Shaping a minibinder against a YhcH/YjgK/YiaL family protein

Target, from Paenibacillus contaminans: MIFMIFGDIRSYEIEKAVYPAPVRQAVEFIRSLNAQDKELGRYDIDGDNMFALVQSIDTVTRENRKSESHIQYVDVQYLVEGEEVIYFGRKKDDTAAIENKLEESDYALYDTVEGEMELRLSPGMFAVFFPDDLHRPGCSDNGGTTVKKVVVKIRKSLFE

Starting binder, 63 residues: QLRLRLDENMTPKEKIKAIAEQAIYDLSNIIMRHQGPKADPKAIKEIEKTAAELRKLLKELDK

The predicted pose of the binder on its target:
């Protein structure tokens, strides 16, 4: 069972030895992408098994975003431009989703998550969220800013 | 039902700003919830364009 990784592309060569192989593949793709100049949209790495989403997201304050989880795909969330705060928590036995679309859309939403930790990303930083990780993305201290990010979706079975 | 809370003492400009902020928020949630292999990237791109236009309008209203 693997839990959240928080890394920096500038330290990747030192850190890569401890990353699972699918995470290494995703981060190496991100390095080759030159995402600052890439058009928004989907870029395939290995069809539906691994693909990158180049996105532009508007930030809000923490209380205005729900935490979420995925069970079919692992996220690699990489910040290209702007500043993003992602609040991270671990799923506990009593953590209940307020909306569960895991089977049809691969997400569940959570309102209050006890013991969240703050992940402050600047360009070049990334976080990896596994099925038992809860993440509240797209936040900033005051909201109302824009970030460019890459989310690589990695089918869970690639880790097996 | 909208989660937007409009105060009846707000000016029309303040109400338009609040509505635009809520719309940008809703659009960002749609983008984040539609990241699976079945998502339509063209639809998501149009949603991102709409959010960008609303952000531009909000900046103009803040002058």

The site spans target strands carrying L53, Q55, I57, D58 and V60, along with nearby L40, N64 and R65. The binder meets it with two helices and the loop between them. All structures and outcomes here are computed predictions, untested by experiment. Each candidate is made from, and compared with, the parent sequence, the best design so far.

Q: What does I to A at binder position 24 do?

A: The candidate is expected to be a weaker binder. I24, in the first helix, packs against target D58, whereas alanine makes no steady contact, probably because it is too short. The parent sequence stays.

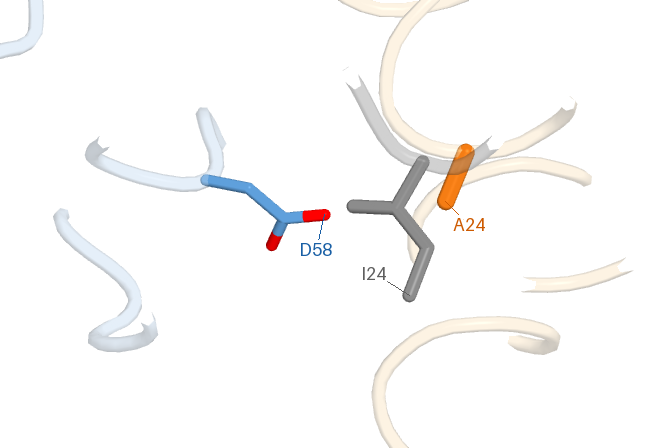
I to A at position 24 near target D58, with the old side chain gray, the new one orange and target residues blue. These views use one predicted model apiece and draw its polar contacts as dashes; only those that persist from model to model count as bonds in the text.

Q: What about L to M at position 2 with E to D at position 48?

A: A stronger binder is expected, and this becomes the parent sequence. Near the binder's N terminus, L2 has no steady contact, but M2 packs on target N64 and hydrogen-bonds to it through its own backbone. In the second helix, D48 rests on target L40 as glutamate does. Binder S28 loses its hydrogen bond to target R65. Either mutation could be responsible for the gain.

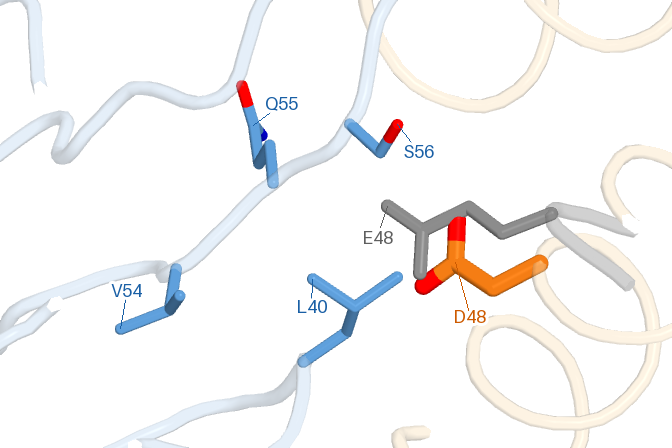
E to D at position 48, with target L40, Q55 and S56.

Q: How do R to E at position 33, Q to H at 35 and P to E at 37 fare?

A: This candidate is expected to be a much weaker binder, with no reliable placement on the target. In the parent sequence, R33 lies against target Y107 and L109, while loop residues Q35 and P37 cover target L53, K153, D48, F51 and Y73. Introducing acids beside these largely aromatic and aliphatic surfaces may be costly, though no single mutation can be blamed.

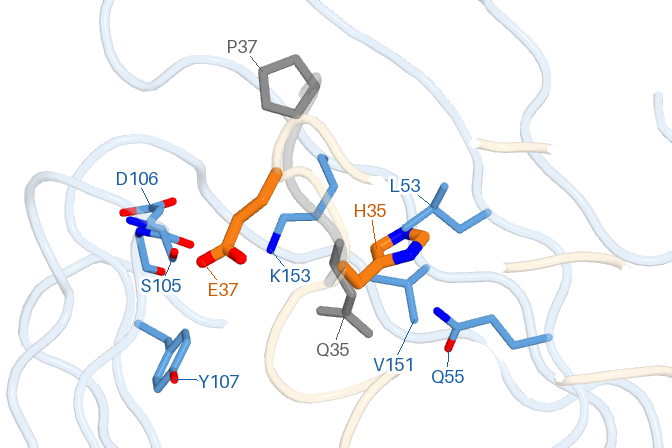
P to E at 37 and Q to H at 35, overlaid on the parent's pose, with target L53, Q55, Y107 and K153.

Q: What follows from I to D at position 24, Y to W at 25 and D to N at 48?

A: Much weaker binding is expected, and the binder's position becomes uncertain. The mutations disturb contacts with target D58, V60, N64 and L40 at once. An aspartate at 24 could repel target D58, but that possibility is not tested alone.

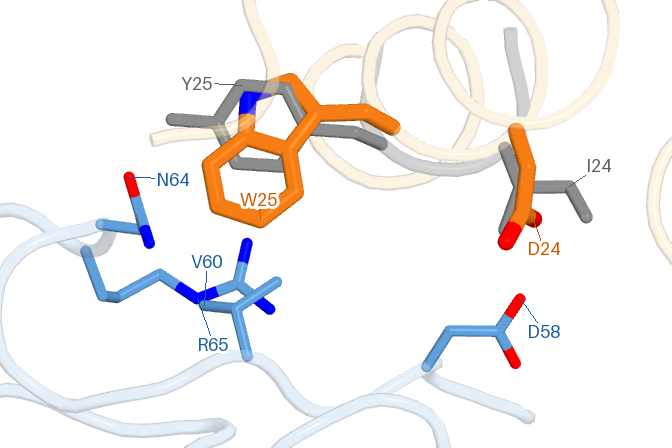
Y to W at 25 and I to D at 24, overlaid on the parent's pose, with target D58, V60 and N64.

Q: What does D to Q at position 48 do?

A: It is expected to make a stronger binder and is carried forward. Q48 keeps the packing on target L40 and adds a hydrogen bond to the backbone of target S56. Binder S28 also regains its bond to target R65. Glutamine is longer than aspartate and, unlike either acid, can donate a hydrogen bond, which may explain the fit.

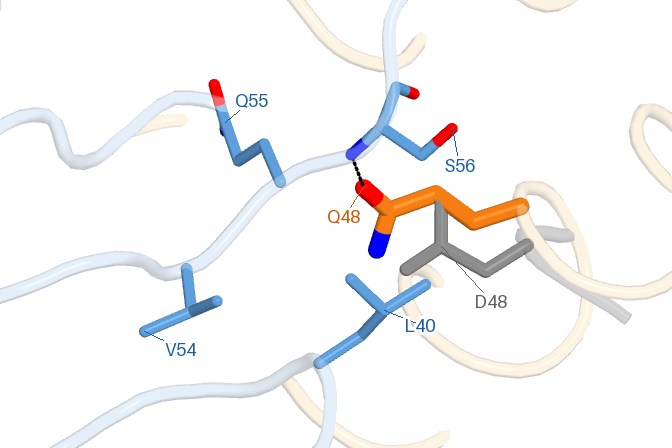
D to Q at position 48, with target L40 and S56.

Q: And Q to G at position 1?

A: Expected binding is about the same, so the parent sequence stays. Q1 only brushes target E63, N64 and K66, and glycine still brushes the last two. This side chain apparently contributes little.

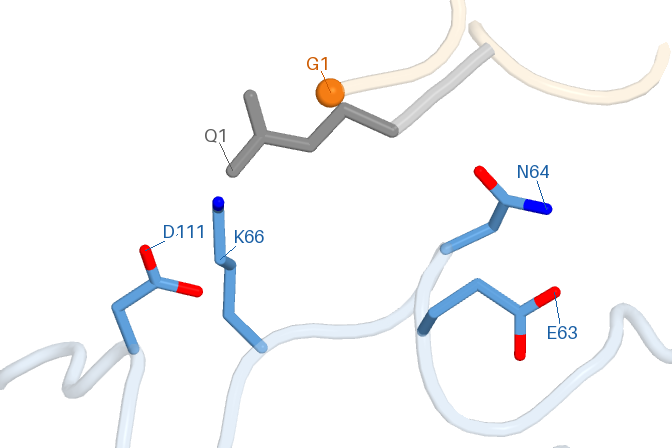
Q to G at position 1, with target E63, N64 and K66.

Q: What happens with Y to A at position 25?

A: The candidate is expected to be a comparable binder and is not adopted. Y25 packs on target V60 and N64 and hydrogen-bonds to the N64 backbone, while alanine merely grazes V60. Binder P37 also loses contact with target D48. Neighbors may compensate, as binder S28 and N29 gain hydrogen bonds to the backbone of target D58 and N64, respectively.

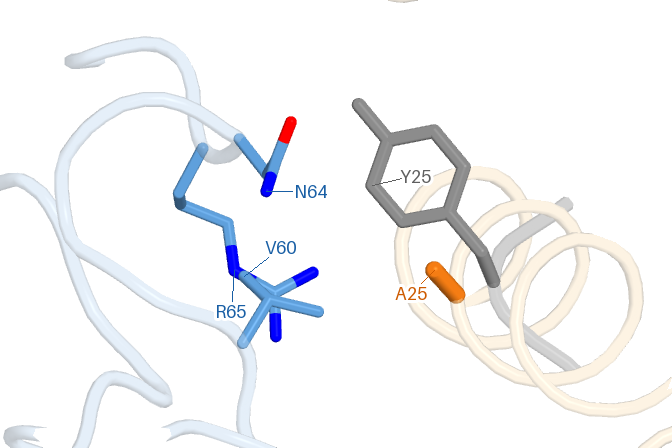
Y to A at position 25, with target V60, N64 and R65.

Q: What comes of A to Q at position 39, P to V at 41 and A to L at 51?

A: The result is expected to be a stronger binder and becomes the parent sequence. Direct changes are small: loop residue Q39 grazes target L53, V41 packs on target R42 as proline does, and L51 brushes target S56 and I57 as well as D58.

Elsewhere, binder S28 trades its bond to target R65 for one to the D58 backbone and packs on target I57. Binder I31 gains contact with target Q55, while binder K45 loses its salt bridge to target E39. Closer seating of the first helix may account for the gain, which belongs to the mutations as a group.

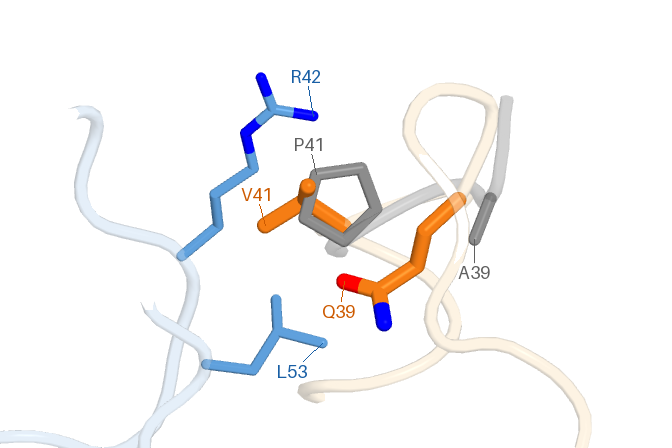
P to V at 41 and A to Q at 39, with target R42 and L53.

Q: How about Q to L at position 48 with R to E at 55?

A: A far weaker binder is expected, without a dependable pose. Leucine's side chain cannot make Q48's hydrogen bond to target S56. R55, in the second helix, forms a salt bridge with target D58 and hydrogen bonds to target S56 and T146, so glutamate would replace attraction to D58 with repulsion. Either change could hurt.

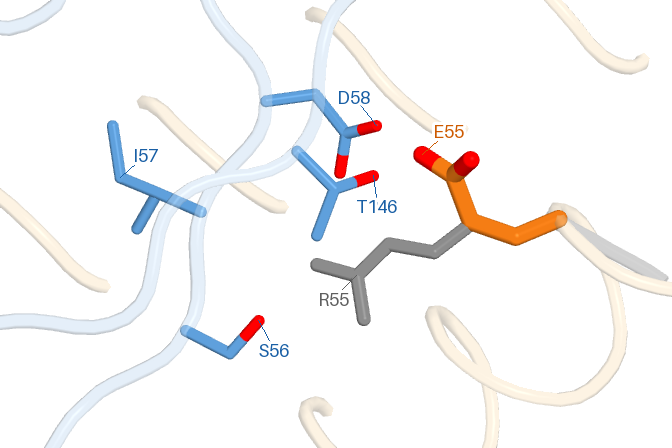
R to E at position 55, overlaid on the parent's pose, with target S56, D58 and T146.

Q: What about Q to R at position 1 with L to F at 51?

A: The candidate is expected to be a much weaker binder, and no convincing complex emerges. Q1 only skims target K66, and L51 skims target S56, I57 and D58. Charge repulsion at K66 or crowding by the ring is conceivable, but such light contacts do not settle the cause.

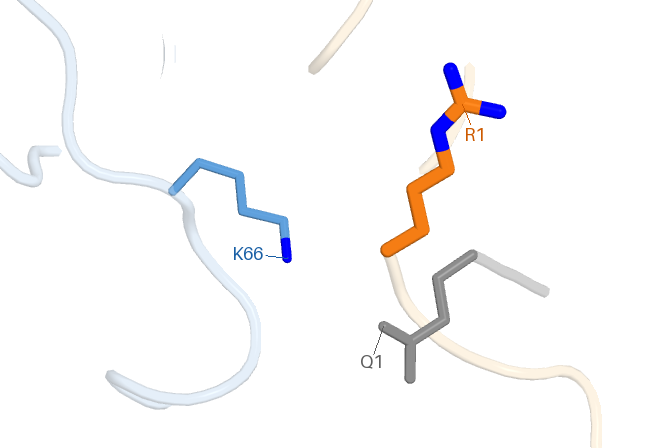
Q to R at position 1, overlaid on the parent's pose, with target K66.

Q: What does Q to R at position 48 do?

A: Binding is expected to be much weaker, with no trustworthy pose. Q48 fits against target L40 and S56. Since glutamate, aspartate and glutamine all sit here in modelled complexes, arginine's greater length or positive charge is the likely problem.

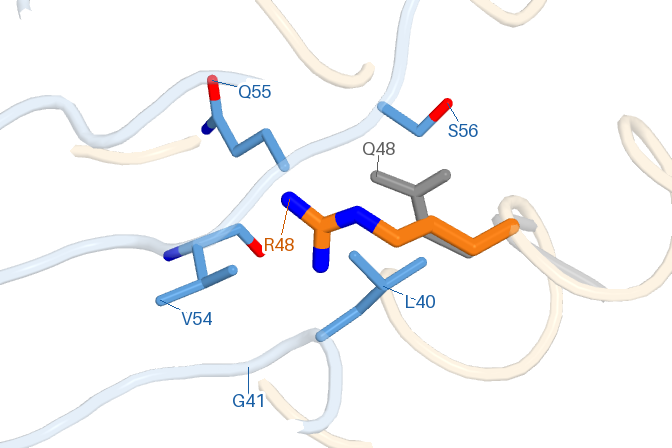
Q to R at position 48, overlaid on the parent's pose, with target L40, G41 and S56.

Q: What follows from Q to G at position 39 with V to P at 41?

A: No real change in binding is expected, and the parent sequence stays. Glycine gives up the faint touch on target L53, and proline still packs on target R42. Binder Q35 loses contact with target K153, and binder P37 loses its backbone hydrogen bond to R42. This tolerance hints that L51 matters in the earlier triple mutation, although it is never tested alone.

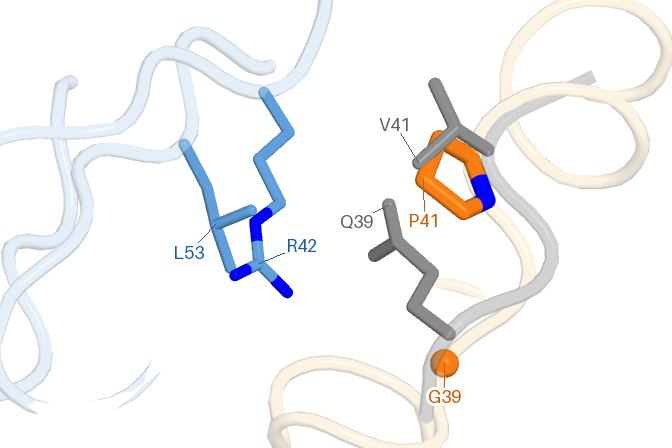
V to P at 41 and Q to G at 39, with target R42 and L53.

Q: How does Q to I at position 35 fare?

A: It is expected to give a weaker binder. Isoleucine preserves the packing on target L53 and K153 but loses the hydrogen bond to target Q55, and binder Q48 stops packing on target S56. Packing alone seems insufficient at this loop position.

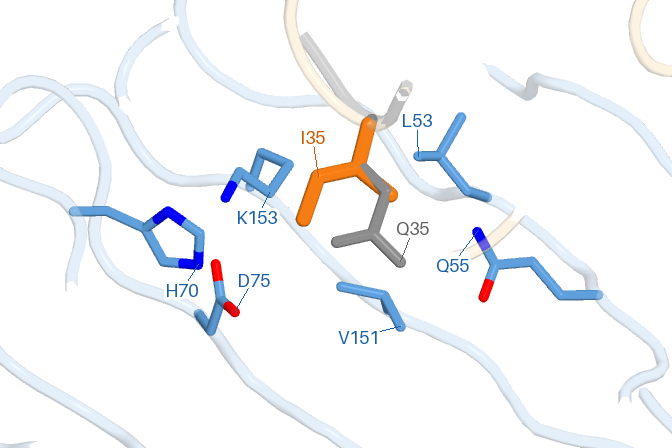
Q to I at position 35, with target L53, Q55 and K153.

Q: What about R to Y at position 3?

A: The candidate is expected to be a similar binder and is not kept. Neither side chain holds a steady contact with the target.

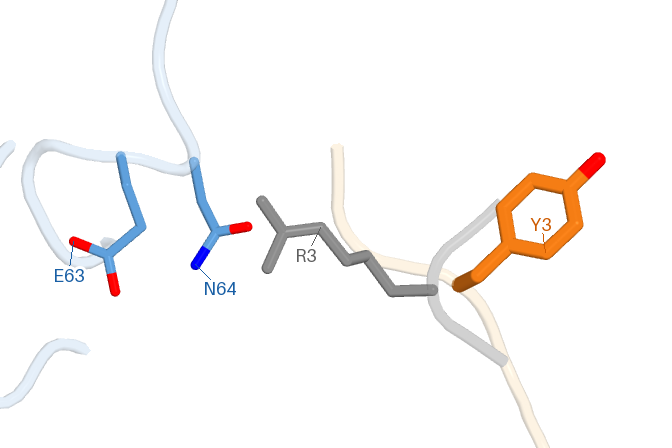
R to Y at position 3, with target E63 and N64.

Q: And R to Q at position 3?

A: Expected binding again hardly changes, leaving the parent sequence in place. Glutamine finds no lasting partner either, suggesting that this position lies outside the interface.

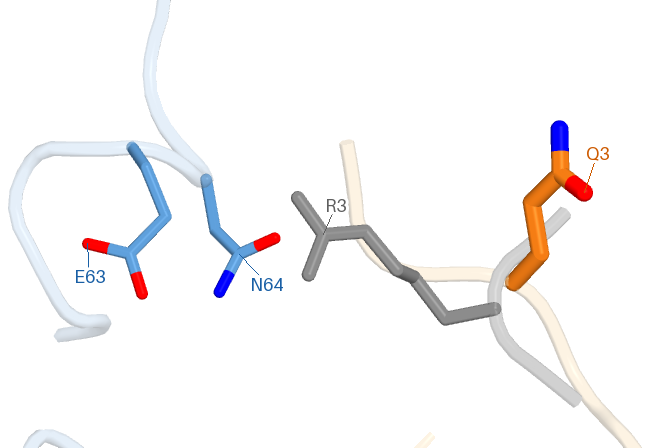
R to Q at position 3, with target E63 and N64.

Q: What does R to Y at position 55 do?

A: A much weaker binder is expected, with no settled placement. Tyrosine can hydrogen-bond but cannot form the salt bridge with target D58. This lone mutation suggests that arginine's charge and flexible reach toward target S56 and T146 are important.

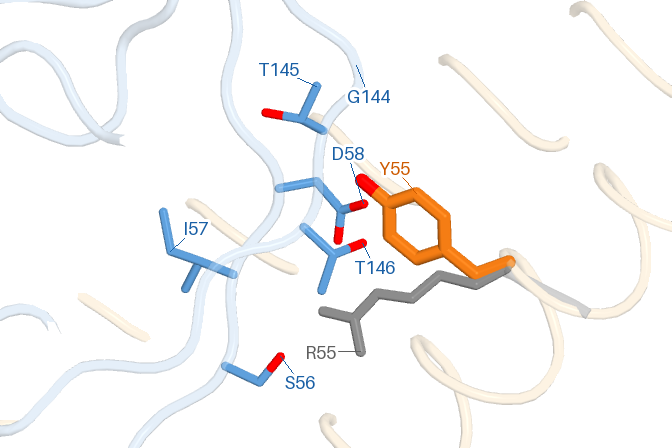
R to Y at position 55, overlaid on the parent's pose, with target S56, D58 and T146.

Q: What comes of M to I at position 32, Q to R at 35 and R to S at 55?

A: This candidate is expected to be a far weaker binder. I32 keeps target I57 and R65 but loses P137. R35 still hydrogen-bonds to target Q55 and packs on L53, swapping K153 for V151, but brings positive charge near target K149. S55 hydrogen-bonds to target D58 without the salt bridge or the contacts with S56 and T146.

Binder S28 and K45 revert to their earlier partners, binder I31 leaves target Q55, and binder V41 gains target G41. Losing R55 is a plausible cause, though the other mutations may contribute.

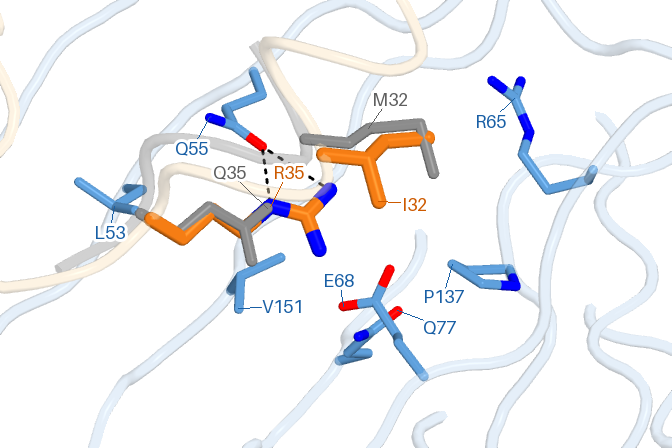
Q to R at 35 and M to I at 32, with target L53, Q55, R65, P137 and V151.

The best design overall carries L to M at position 2, A to Q at 39, P to V at 41, E to Q at 48 and A to L at 51. It is expected to be a much stronger binder than the start, with a confidently predicted interface.

Final binder: QMRLRLDENMTPKEKIKAIAEQAIYDLSNIIMRHQGPKQDVKAIKEIQKTLAELRKLLKELDK

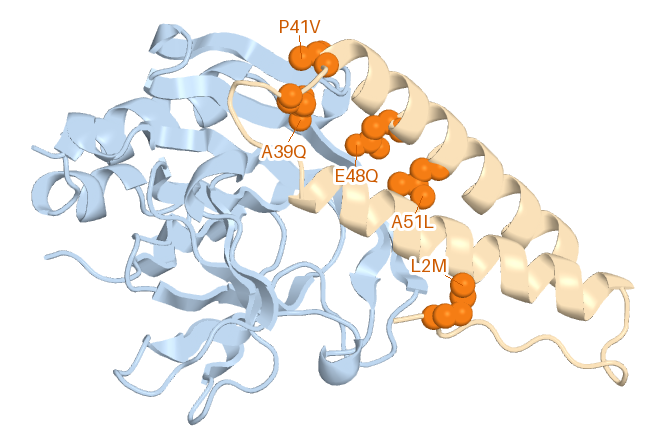
The final complex, with the target pale blue, the binder pale orange and side chains that differ from the start as orange spheres.

For this target, the predictions favor arginine at binder position 55, paired with target D58, and glutamine at 48, against target L40 and the S56 backbone. They also favor a side chain with isoleucine's bulk at 24 and glutamine at 35, where it both packs and hydrogen-bonds to target Q55. In the final model, binder S28, I31 and M32 cover target I57, binder R33 pairs with target E68 beside Y107 and L109, and binder P37 meets target F51 and Y73, though none is tested alone. M2 and L51 are worth keeping as parts of favorable combinations.

Positions 3, 25, 39 and 41 tolerate some substitutions, and position 1 accepts glycine. The predictions argue against alanine at 24, isoleucine at 35, arginine at 48 and replacing R55. Acids at 24, 33 or 37, arginine at 1 or 35, and phenylalanine at 51 are suspect, but only on the evidence of combined mutations.